# Design review: a helical minibinder against Q56419

This site posed two chemical problems at once. One part was a leucine-rich helical surface that offered mostly hydrophobic packing. The other was a set of loops bearing histidines, charged side chains and exposed backbone, where a binder must replace the hydrogen bonds of any water it displaces. An 85-residue minibinder had to span both.

The target was the protein with UniProt accession Q56419, or a domain of it: MEGRTLEEVQEEVFKRHGVLVPKKELEDLAKALEEAGLLLTEKVEARLKEEEEKLKRERPMRLAGLSYPEGEREARAFLEAFRASYPGEGEEARVLLMPHLEPSRVPEVYGAALAALEKTPPPERIYLVGVAHRPLKEKAAALPVPFQTPFGPALPDLPALQALDALLPFELFNTPLAFREEHSLELPLFFLKGRFPEARVLPLLVARRSPELGEALKVVLRDFPGLLVLAVDLSHVGPRFGDTPLTRTLAEEARRRDLGFLERLAEGEPEAALAFLGANPTRIDGVEVVASLLPLLRERKGKVLAHRLDLEAPTLSAVGAGTLVL

The starting binder was: SPELLELLKELIEYLKEAIAEAKKALKEGDPEKLEEALKELERLVEGLFLLTLLAKGDPEALKELAWEIEKLKEEIEKLKKELEK

The two are predicted to dock like this:
């Protein structure tokens, strides 16, 4: 861990020059960032390569024993308990929006997703679209390898993934390391694999809006039909997310915002859903996914099955989660 | 760690300032020197990208950093396109 700060380096460069663009100043900044980071050493690069090579073969469970049970028998009981937490009936989904928030925090929201899957004919494949929590080299990425689950490996749909990659103006298989700890795929996948053990999976991440991804997926879905899953959370409010402490008024506003967004999606009006949120897309987790997938959401009507704004009393914060079928 | 997340935030702010200075220099400066500066900025953003991939911490805080890194990449790409005109 370096003791020198970037403020110290920046101060030195600024003192010597009135303009910070000249080559020497930028060279000093680069050196300071390398020294401060310690992460561009040969050791770090070797470690990155080693982890990346492992992820080119398979993606192991990271949350077994933490968010869901490790053993298959216990995992099946876990699914049944979550289904039971939602007393309603589902509806058939061609598109399913479900959370990736910690399952124990929103059990009935995951239960509603299971209810929808009960009404859904087993798909040949699942297009699982999560939210990248680490940077990607492109606006979106996939990892074309088996994802381990307590129910066995979720096998990749390689032909559909290759077709998708061929349609994009960028390499789809671009950031294996971003998948290593990505819970927005792992948590929903547990539920999906448990219900559809024979379905292959397209594990996809969106970091930033990619209209190209939505257009390409529309084409691929014609040749490779399947279930589209948007694995997204909703409002993020409170100090944990850079906001003021949560109040009853702010919580009520967040609930209205989440439901208004979901209801507009359920009316087949995804552009109206995005416009309803206004100018701050970082306050709803799923905005980048929805904004990328507009061609797949337009004119597709459905129903909101569940919603919860989950309160984090210690942090005076909250996260919204919902289940929507289209 | 909290300490690494704070360092990453400081690095992002330094890079924003460096990009702002590059924008100013594009209007006033030597195109050849600016091209070299943009190559170095790209290298710094790549280093920041790698740091974030290895960092441990709150997934939501890391997502905020990922968003900021993507914005830095977009700004550098815009400057490169302006320079090629």
């Amino acid at each position: 861990m370096e003791g020198r700060t970037l403020e110290e380096v920046q101060e030195e460069v600024f003192k010597r020059h009135g303009v910070l663009v000249p080559k020497k100043e930028l060279e000093d900044l680069a050196k300071a960032l390398e020294e401060a980071g310690l992460l561009l050493t040969e050791k770090v690069e070797a470690r990155l390569k080693e982890e990346e090579e492992k992820l080119k073969r398979e993606r192991p469970m990271r949350l077994a024993g933490l968010s869901y049970p490790e053993g298959e028998r216990e995992a099946r009981a876990f699914l049944e308990a979550f289904r039971a937490s939602y007393p309603g009936e589902g509806e058939e989904a061609r598109v399913l929006l479900m959370p990736h928030l910690e399952p124990s925090r929103v059990p009935e929201v995951y239960g509603a997703a299971l209810a929808a899957l009960e009404k859904t004919p087993p798909p040949e494949r699942i297009y699982l679209v999560g939210v990248a929590h680490r940077p990607l080299k492109e606006k979106a990425a996939a990892l074309p390898v088996p994802f381990q689950t307590p129910f066995g490996p979720a096998l990749p749909d390689l032909p559909a993934l290759q077709a998708l990659d061929a349609l994009l103006p960028f390499e789809l298989f671009n950031t294996p390391l971003a998948f290593r700890e990505e819970h927005s795929l792992e948590l929903p996948l547990f539920f999906l694999k448990g219900r559809f053990p024979e379905a292959r999976v397209l594990p996809l991440l969106v970091a930033r809006r990619s209209p190209e991804l939505g257009e390409a997926l529309k084409v691929v879905l014609r040749d490779f039909p399947g279930l589209l899953v948007l694995a997204v959370d909703l409002s993020h409010v409170g100090p944990r997310f850079g906001d003021t402490p949560l109040t009853r008024t702010l919580a009520e506003e967040a609930r209205r915002r989440d439901l208004g967004f979901l209801e507009r999606l359920a009316e087949g009006e995804p552009e109206a859903a995005l416009a309803f949120l206004g100018a701050n897309p970082t306050r709803i987790d799923g905005v980048e996914v929805v904004a990328s997938l507009l061609p797949l959401l337009r004119e597709r009507k459905g129903k909101v099955l569940a919603h919860r704004l989950d309160l984090e009393a210690p942090t005076l914060s909250a996260v919204g989660a919902g289940t929507l079928v289209l | 760690s909290p300490e690494l997340l704070e360092l990453l935030k400081e690095l992002i702010e330094y890079l924003k300032e460096a990009i702002a200075e590059a924008k100013k220099a594009l209007k006033e400066g030597d195109p050849e020197k600016l091209e070299e500066a943009l190559k170095e900025l790209e290298r710094l953003v790549e280093g920041l990208f790698l740091l974030t991939l290895l960092a441990k911490g709150d997934p939501e805080a890391l997502k905020e950093l990922a968003w900021e890194i993507e914005k830095l990449k977009e700004e550098i790409e815009k400057l490169k396109k302006e320079l090629e005109k």

All structures and outcomes here were computed by a model, and none was tested experimentally.

At the start, the binder's first two helices met target Leu29 and Leu33, and the end of helix 2 reached target Leu40, Leu48 and the loop around Arg134. Helix 3 ran past target His133, His236 and Arg208. Each candidate added mutations to the working design, meaning the best binder up to that point.

## The target's His133 loop and its surroundings

The first candidate combined E21V, L50I, L51T and K63N. Binder Glu21 had no stable contact, Leu50 lay against target Leu40 and Leu48, and binder Leu51 met target Leu39. Binder Lys63 shared a backbone hydrogen bond with target His133 and a salt bridge with Asp285. The model judged this candidate far less likely to bind, and it was dropped. It could not be placed reliably on the target. Losing the salt bridge may have hurt, as may adding three β-branched residues, which tend to weaken helices.

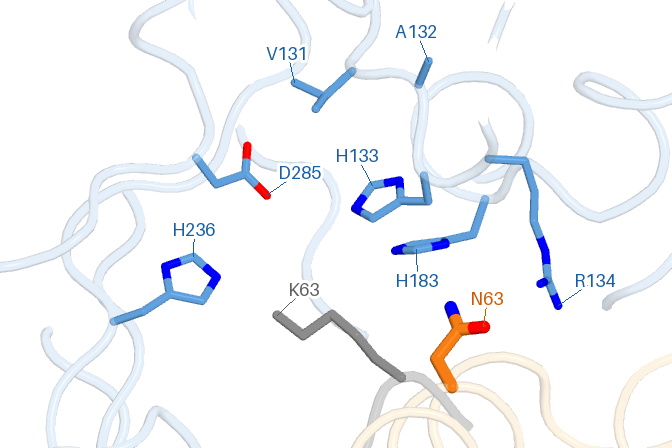
K63N with target Val131, Ala132, His133, Arg134, His183, His236 and Asp285, showing the old side chain in gray, the new one in orange and target residues in blue. Throughout, dashed lines are the polar contacts of just the one model drawn; the text follows the consensus of the predictions, so the two can differ.

Next came V45A, T52S, E64K and W67E. Binder Val45 and Glu64 had no lasting partners, while Thr52 touched target Pro135 and bonded through its backbone to Arg134. Binder Trp67 rested on target Arg208 and Thr282. Binding became more likely by the model, and all four mutations were carried forward. Ser52 kept the threonine's contacts, and the other three new residues made no consistent ones. The binder shifted, bringing its Glu70 against target Pro135 and into a hydrogen bond with the Leu136 backbone. That reseating may explain the gain, though no single mutation could be credited.

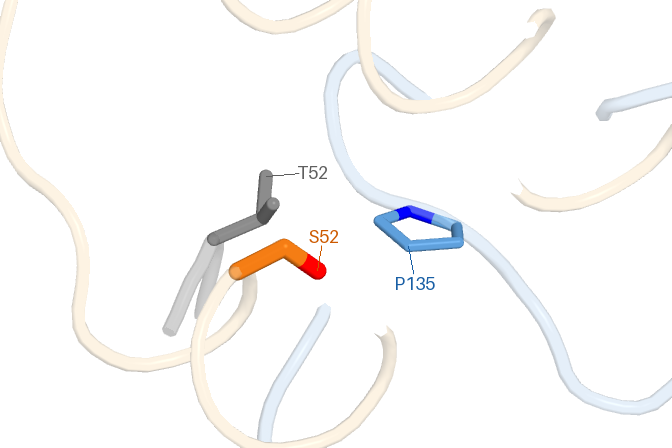
T52S beside target Pro135.

E17L and E67W replaced two binder glutamates that had no regular contact with the target. The predicted chance of binding hardly moved, so the working design stood. Binder Leu17 reached target His17, but the restored Trp67 found no partner. Helix 1 gained some contacts while binder Leu11 left target Leu33 and binder Leu51 left target Leu40, which suggested an even trade.

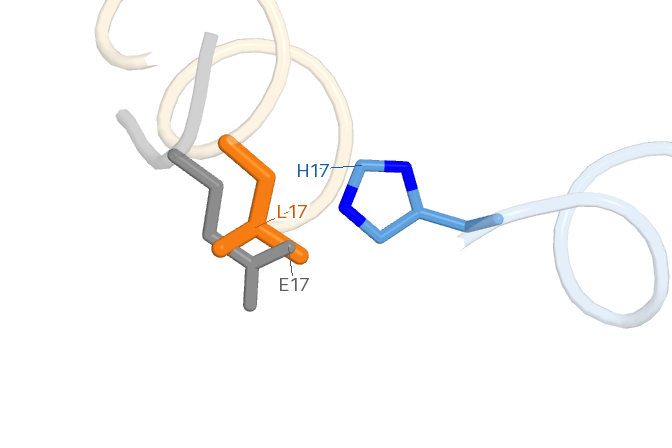
E17L beside target His17.

K64Y, E67R and K73L changed three helix 3 residues, none of which engaged the target consistently. This candidate was much less likely to bind, by the model, and was set aside. With no trustworthy placement, contacts could not explain the loss. Exchanging two lysines for more hydrophobic residues may have disturbed the helix's surface.

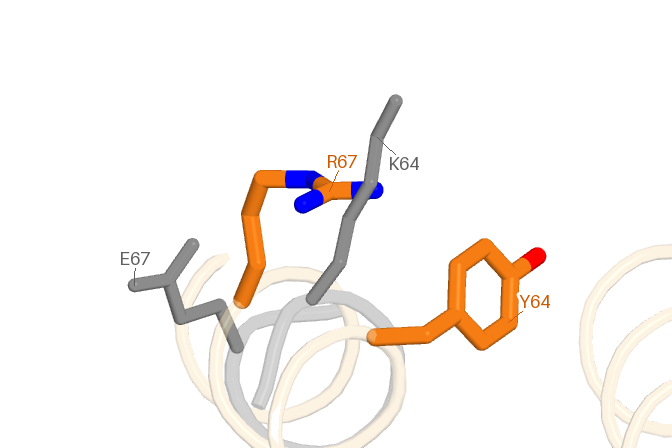
K64Y and E67R, with the earlier binder superimposed on the new pose and no target residue near enough to draw.

## The leucine-rich helical surface

L44A and L51A shortened two helix 2 side chains that lay on target Leu33 and Leu40, respectively. The model rated the pair more likely to bind, and this became the working design. Each alanine kept its predecessor's partner. The binder also moved, placing its Ala18 on target Leu29 and its Ala22 and Ala37 on target Leu26. Smaller side chains plausibly let the helices settle closer together.

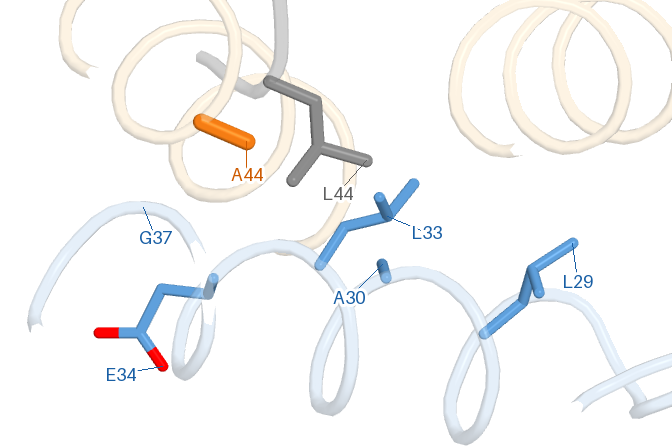
L44A among target Leu29, Ala30, Leu33, Glu34 and Gly37.

Y14W was then tried with the reversions A44L and A51L. Binder Tyr14 had nestled among target Val21, Leu29, Ala32 and Leu33, and the alanines had touched target Leu33 and Leu40. Predicted binding was about as likely as before, and nothing was kept. Binder Trp14 met target Val13, Leu29 and Leu33, while the leucines met target Ala30, Leu38 and Leu39. Binder Ala18 and Ala22 lost their recent contacts, so the added bulk seemed only to redistribute the packing.

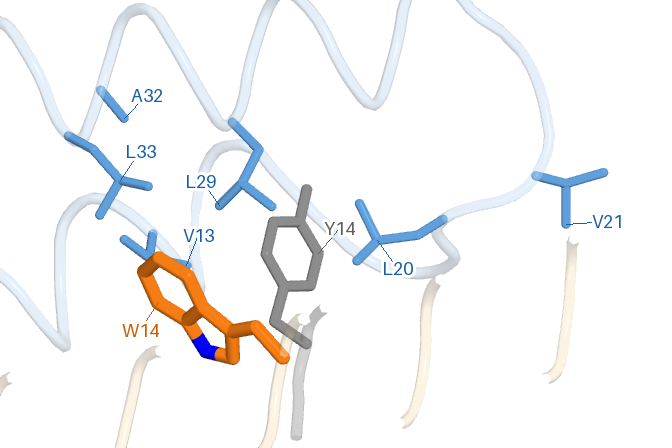
Y14W among target Val13, Leu20, Val21, Leu29, Ala32 and Leu33.

Another candidate joined the same reversions, A44L and A51L, to L7F, where the binder's leucine had touched target Gln10 and Val13. The model saw no real difference, leaving the working design in place. Binder Phe7 lay against target Leu6 and Leu33, binder Leu51 stayed on target Leu40, and binder Leu44 had no firm partner. Since both leucines had twice returned without a net penalty, the alanines did not appear essential.

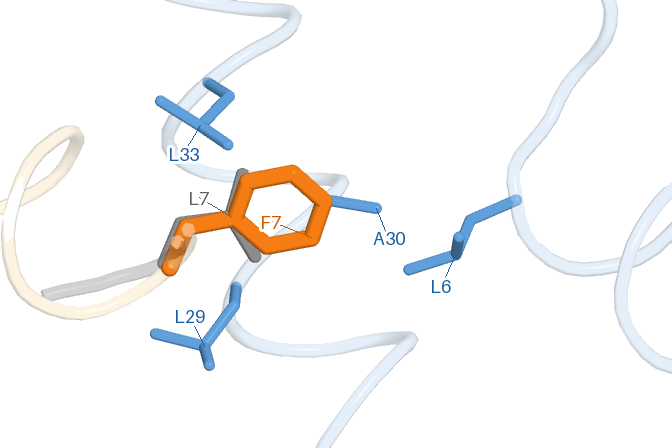
L7F with target Leu6, Leu29, Ala30 and Leu33, the earlier binder superimposed on the new pose.

L7F and L11F enlarged two binder leucines that both touched target Val13, with the first also reaching Gln10. The result was neither more nor less likely to bind in the model and was not adopted. Binder Phe7 met target Val13, Phe14 and His17, and binder Phe11 met target His17, Ala36 and Leu40. Contacts with target Leu26 and Leu29 were lost elsewhere, perhaps cancelling what the rings added.

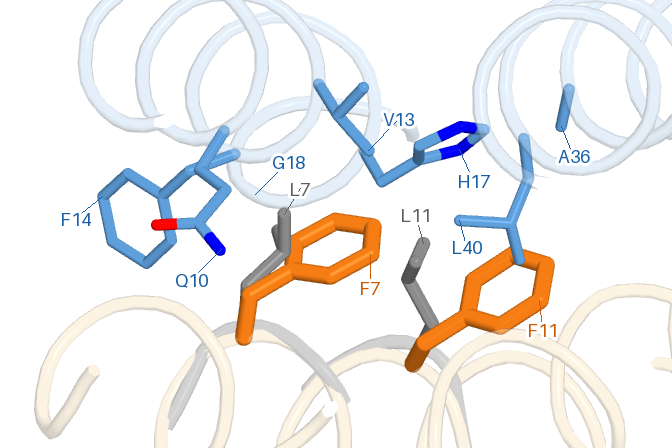
L7F and L11F with target Gln10, Val13, Phe14, His17, Gly18, Ala36 and Leu40.

The following candidate carried E17R, A44L and L50K. Binder Glu17 had only grazed target Leu29, binder Ala44 sat on target Leu33, and binder Leu50 on target Leu48. The modelled likelihood of binding rose, and all three entered the working design. Binder Arg17 formed a salt bridge with target Glu25. Binder Lys50 formed another with target Glu45 while still lying along Leu48, and binder Leu44 held target Leu33. Lysine can pack with its hydrocarbon stem and pair with an acid at its tip. Charge pairing at the rim of the hydrophobic surface was thus a likely contributor, although neither bridge was tested alone.

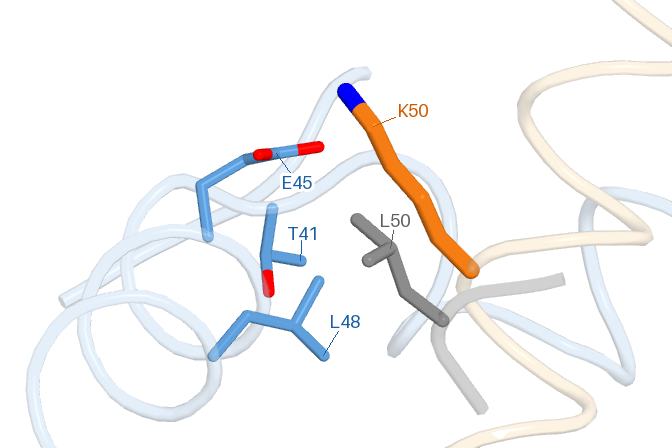
L50K with target Thr41, Glu45 and Leu48.

L11F and S52V came next. Binder Leu11 had just brushed target Leu29, and binder Ser52 had touched target Pro135 while bonding through its backbone to Arg134. The prediction stayed essentially level, and neither was retained. Binder Phe11 spread across target Leu29, Ala32, Leu33 and Leu38, and binder Val52 preserved the serine's contacts. Once again, extra aromatic packing on helix 1 brought no evident benefit.

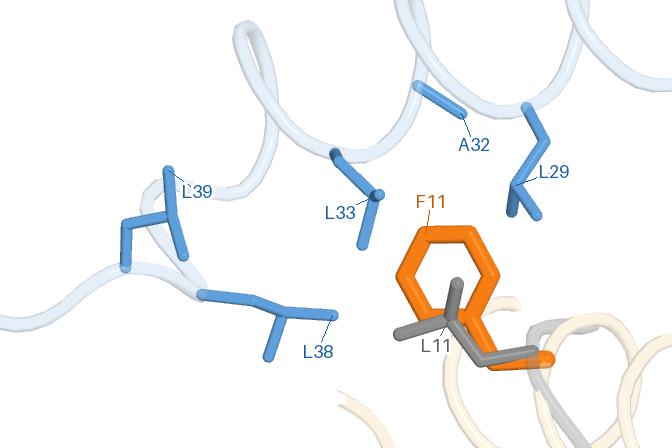
L11F among target Leu29, Ala32, Leu33, Leu38 and Leu39.

L11F and S52V were also tried with L4A, at a binder leucine that had no persistent target contact. By the model, binding became far less likely, and the candidate was discarded. In a shifted pose, binder Ala4 touched target Leu38, binder Phe11 touched target Leu29 and Leu33, and binder Val52 kept its loop contacts. Binder Leu44 lost target Leu33, and binder Leu53 lost a hydrogen bond to target Arg180. Only L4A distinguished this candidate from the previous one, which implicated it in this background. Leu4 may have supported the binder's own fold or the position of helix 1.

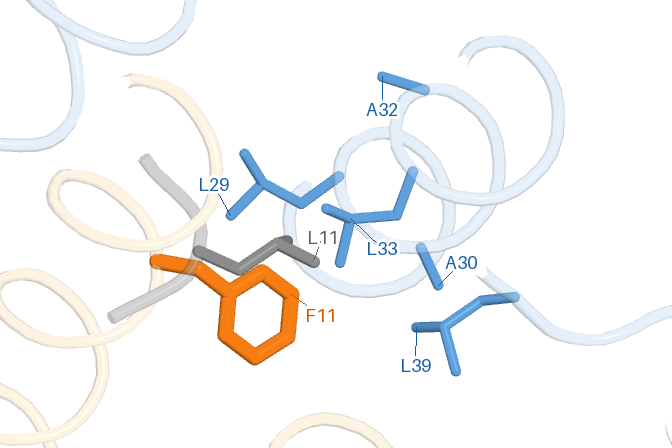
L11F among target Leu29, Ala30, Ala32, Leu33 and Leu39.

## The loops around target Arg134 and Arg208

S52V was then paired with E67R. Binder Ser52 still met target Arg134 and Pro135, while binder Glu67 had no settled partner. This combination was predicted to be more likely to bind and became the working design. Binder Arg67 hydrogen-bonded to the backbone of target Ala132, Arg134 and Ala207. Binder Val52 kept the existing contacts, and binder Leu53 traded its backbone bond to target Arg180 for one to Arg134. Arginine can donate hydrogen bonds to several carbonyls at once, and bridging two loops probably helped. However, E67R had also appeared in the much poorer candidate with K64Y and K73L, so any benefit depended on context, and valine may have shared in it.

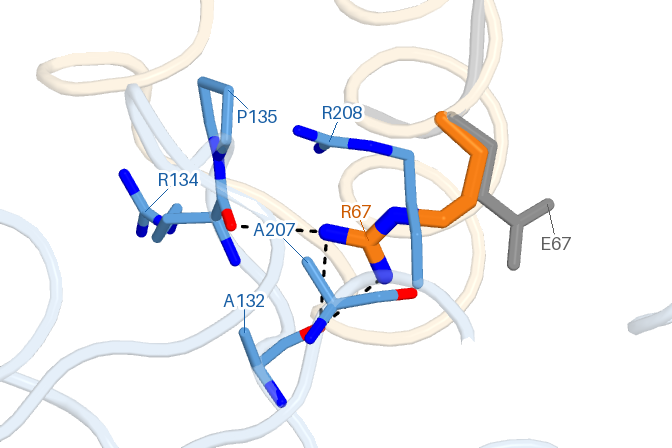
E67R with target Ala132, Arg134, Pro135, Ala207 and Arg208.

R67V and E70F replaced that bridging arginine and a neighbor one turn along the helix. Binder Glu70 had touched target Pro135, bonded to the Leu136 backbone and formed a salt bridge with Arg208. The computed likelihood of binding fell sharply, and both mutations were rejected. No dependable pose emerged. Neither new side chain could supply those hydrogen bonds or the charge pair, making the loss of this polar network a reasonable explanation.

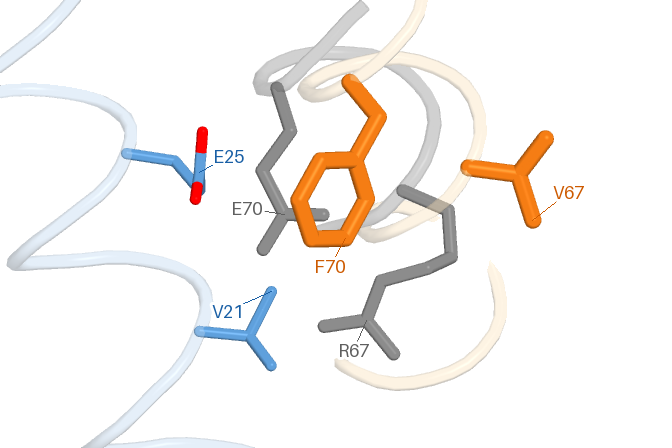
E70F and R67V with target Val21 and Glu25, the earlier binder superimposed on the new pose.

## The start of the binder's first helix

L4A, L7F and E10L altered a lightly engaged stretch. Binder Leu4 and Leu7 had skimmed target Ala36 and Ala32, respectively, and binder Glu10 had no stable contact. The model found this candidate probably less likely to bind, so the working design remained. None of the new residues held a target contact, and binder Tyr14 slipped off target Leu29. This fitted the earlier concern about L4A without isolating it.

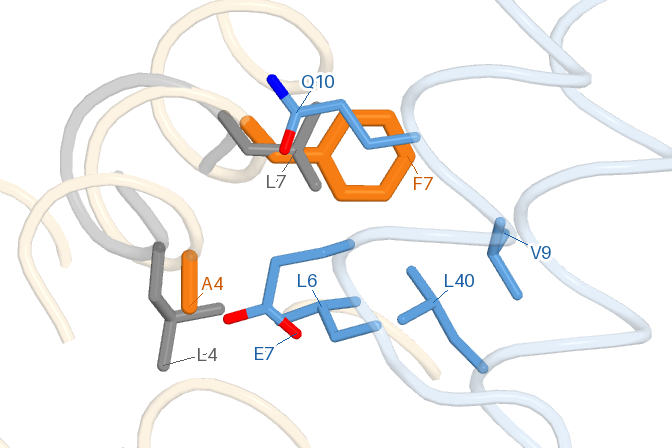
L7F and L4A with target Leu6, Glu7, Val9, Gln10 and Leu40, the earlier binder superimposed on the new pose.

## The whole interface

The best design was the candidate that added S52V and E67R: SPELLELLKELIEYLKRAIAEAKKALKEGDPEKLEEALKELERLAEGLFKAVLLAKGDPEALKKLAREIEKLKEEIEKLKKELEK

It differed from the start by E17R, V45A, L50K, L51A, T52V, E64K and W67R. The model placed it confidently and rated it far more likely to bind than the starting design.

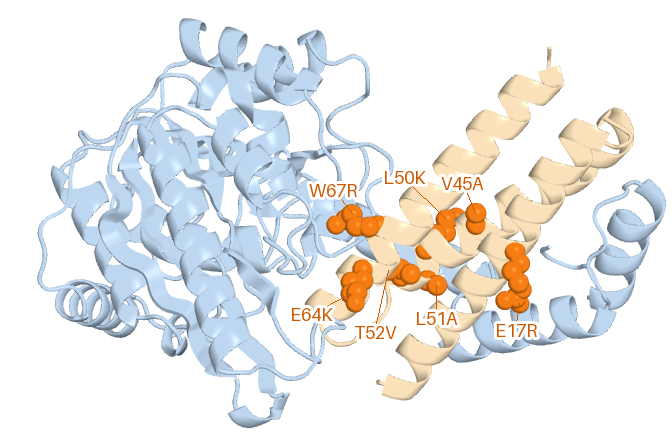
The final complex, with the target in pale blue, the binder in pale orange and side chains that differ from the start as orange spheres.

On the helical surface, the predictions favored moderate hydrophobic packing, with binder Leu11, Tyr14, Leu44 and Leu48 covering target Leu29 and Leu33. Binder positions 44 and 51 accepted alanine or leucine. A long, positive side chain at binder position 50 suited target Glu45 and its neighboring leucines. The case for binder Arg17 was weaker, since its salt bridge did not persist in the final complex.

At the loops, the predictions favored backbone hydrogen bonds from binder positions 52, 53 and 55 to target Arg134, with binder Phe49, Val52 and Leu53 around target Pro135. Matched polar groups completed the interface: binder Asp58 for target Arg240, Glu60 for target His133 and His236, Lys63 for target Asp285, Arg67 for exposed target backbone, and Glu70 and Glu74 for target Arg208.

The model disfavored combinations that shortened binder Leu4, made helix 3's charged positions hydrophobic, or removed Lys63 while adding β-branched residues. Extra aromatic bulk on helix 1 earned no predicted gain.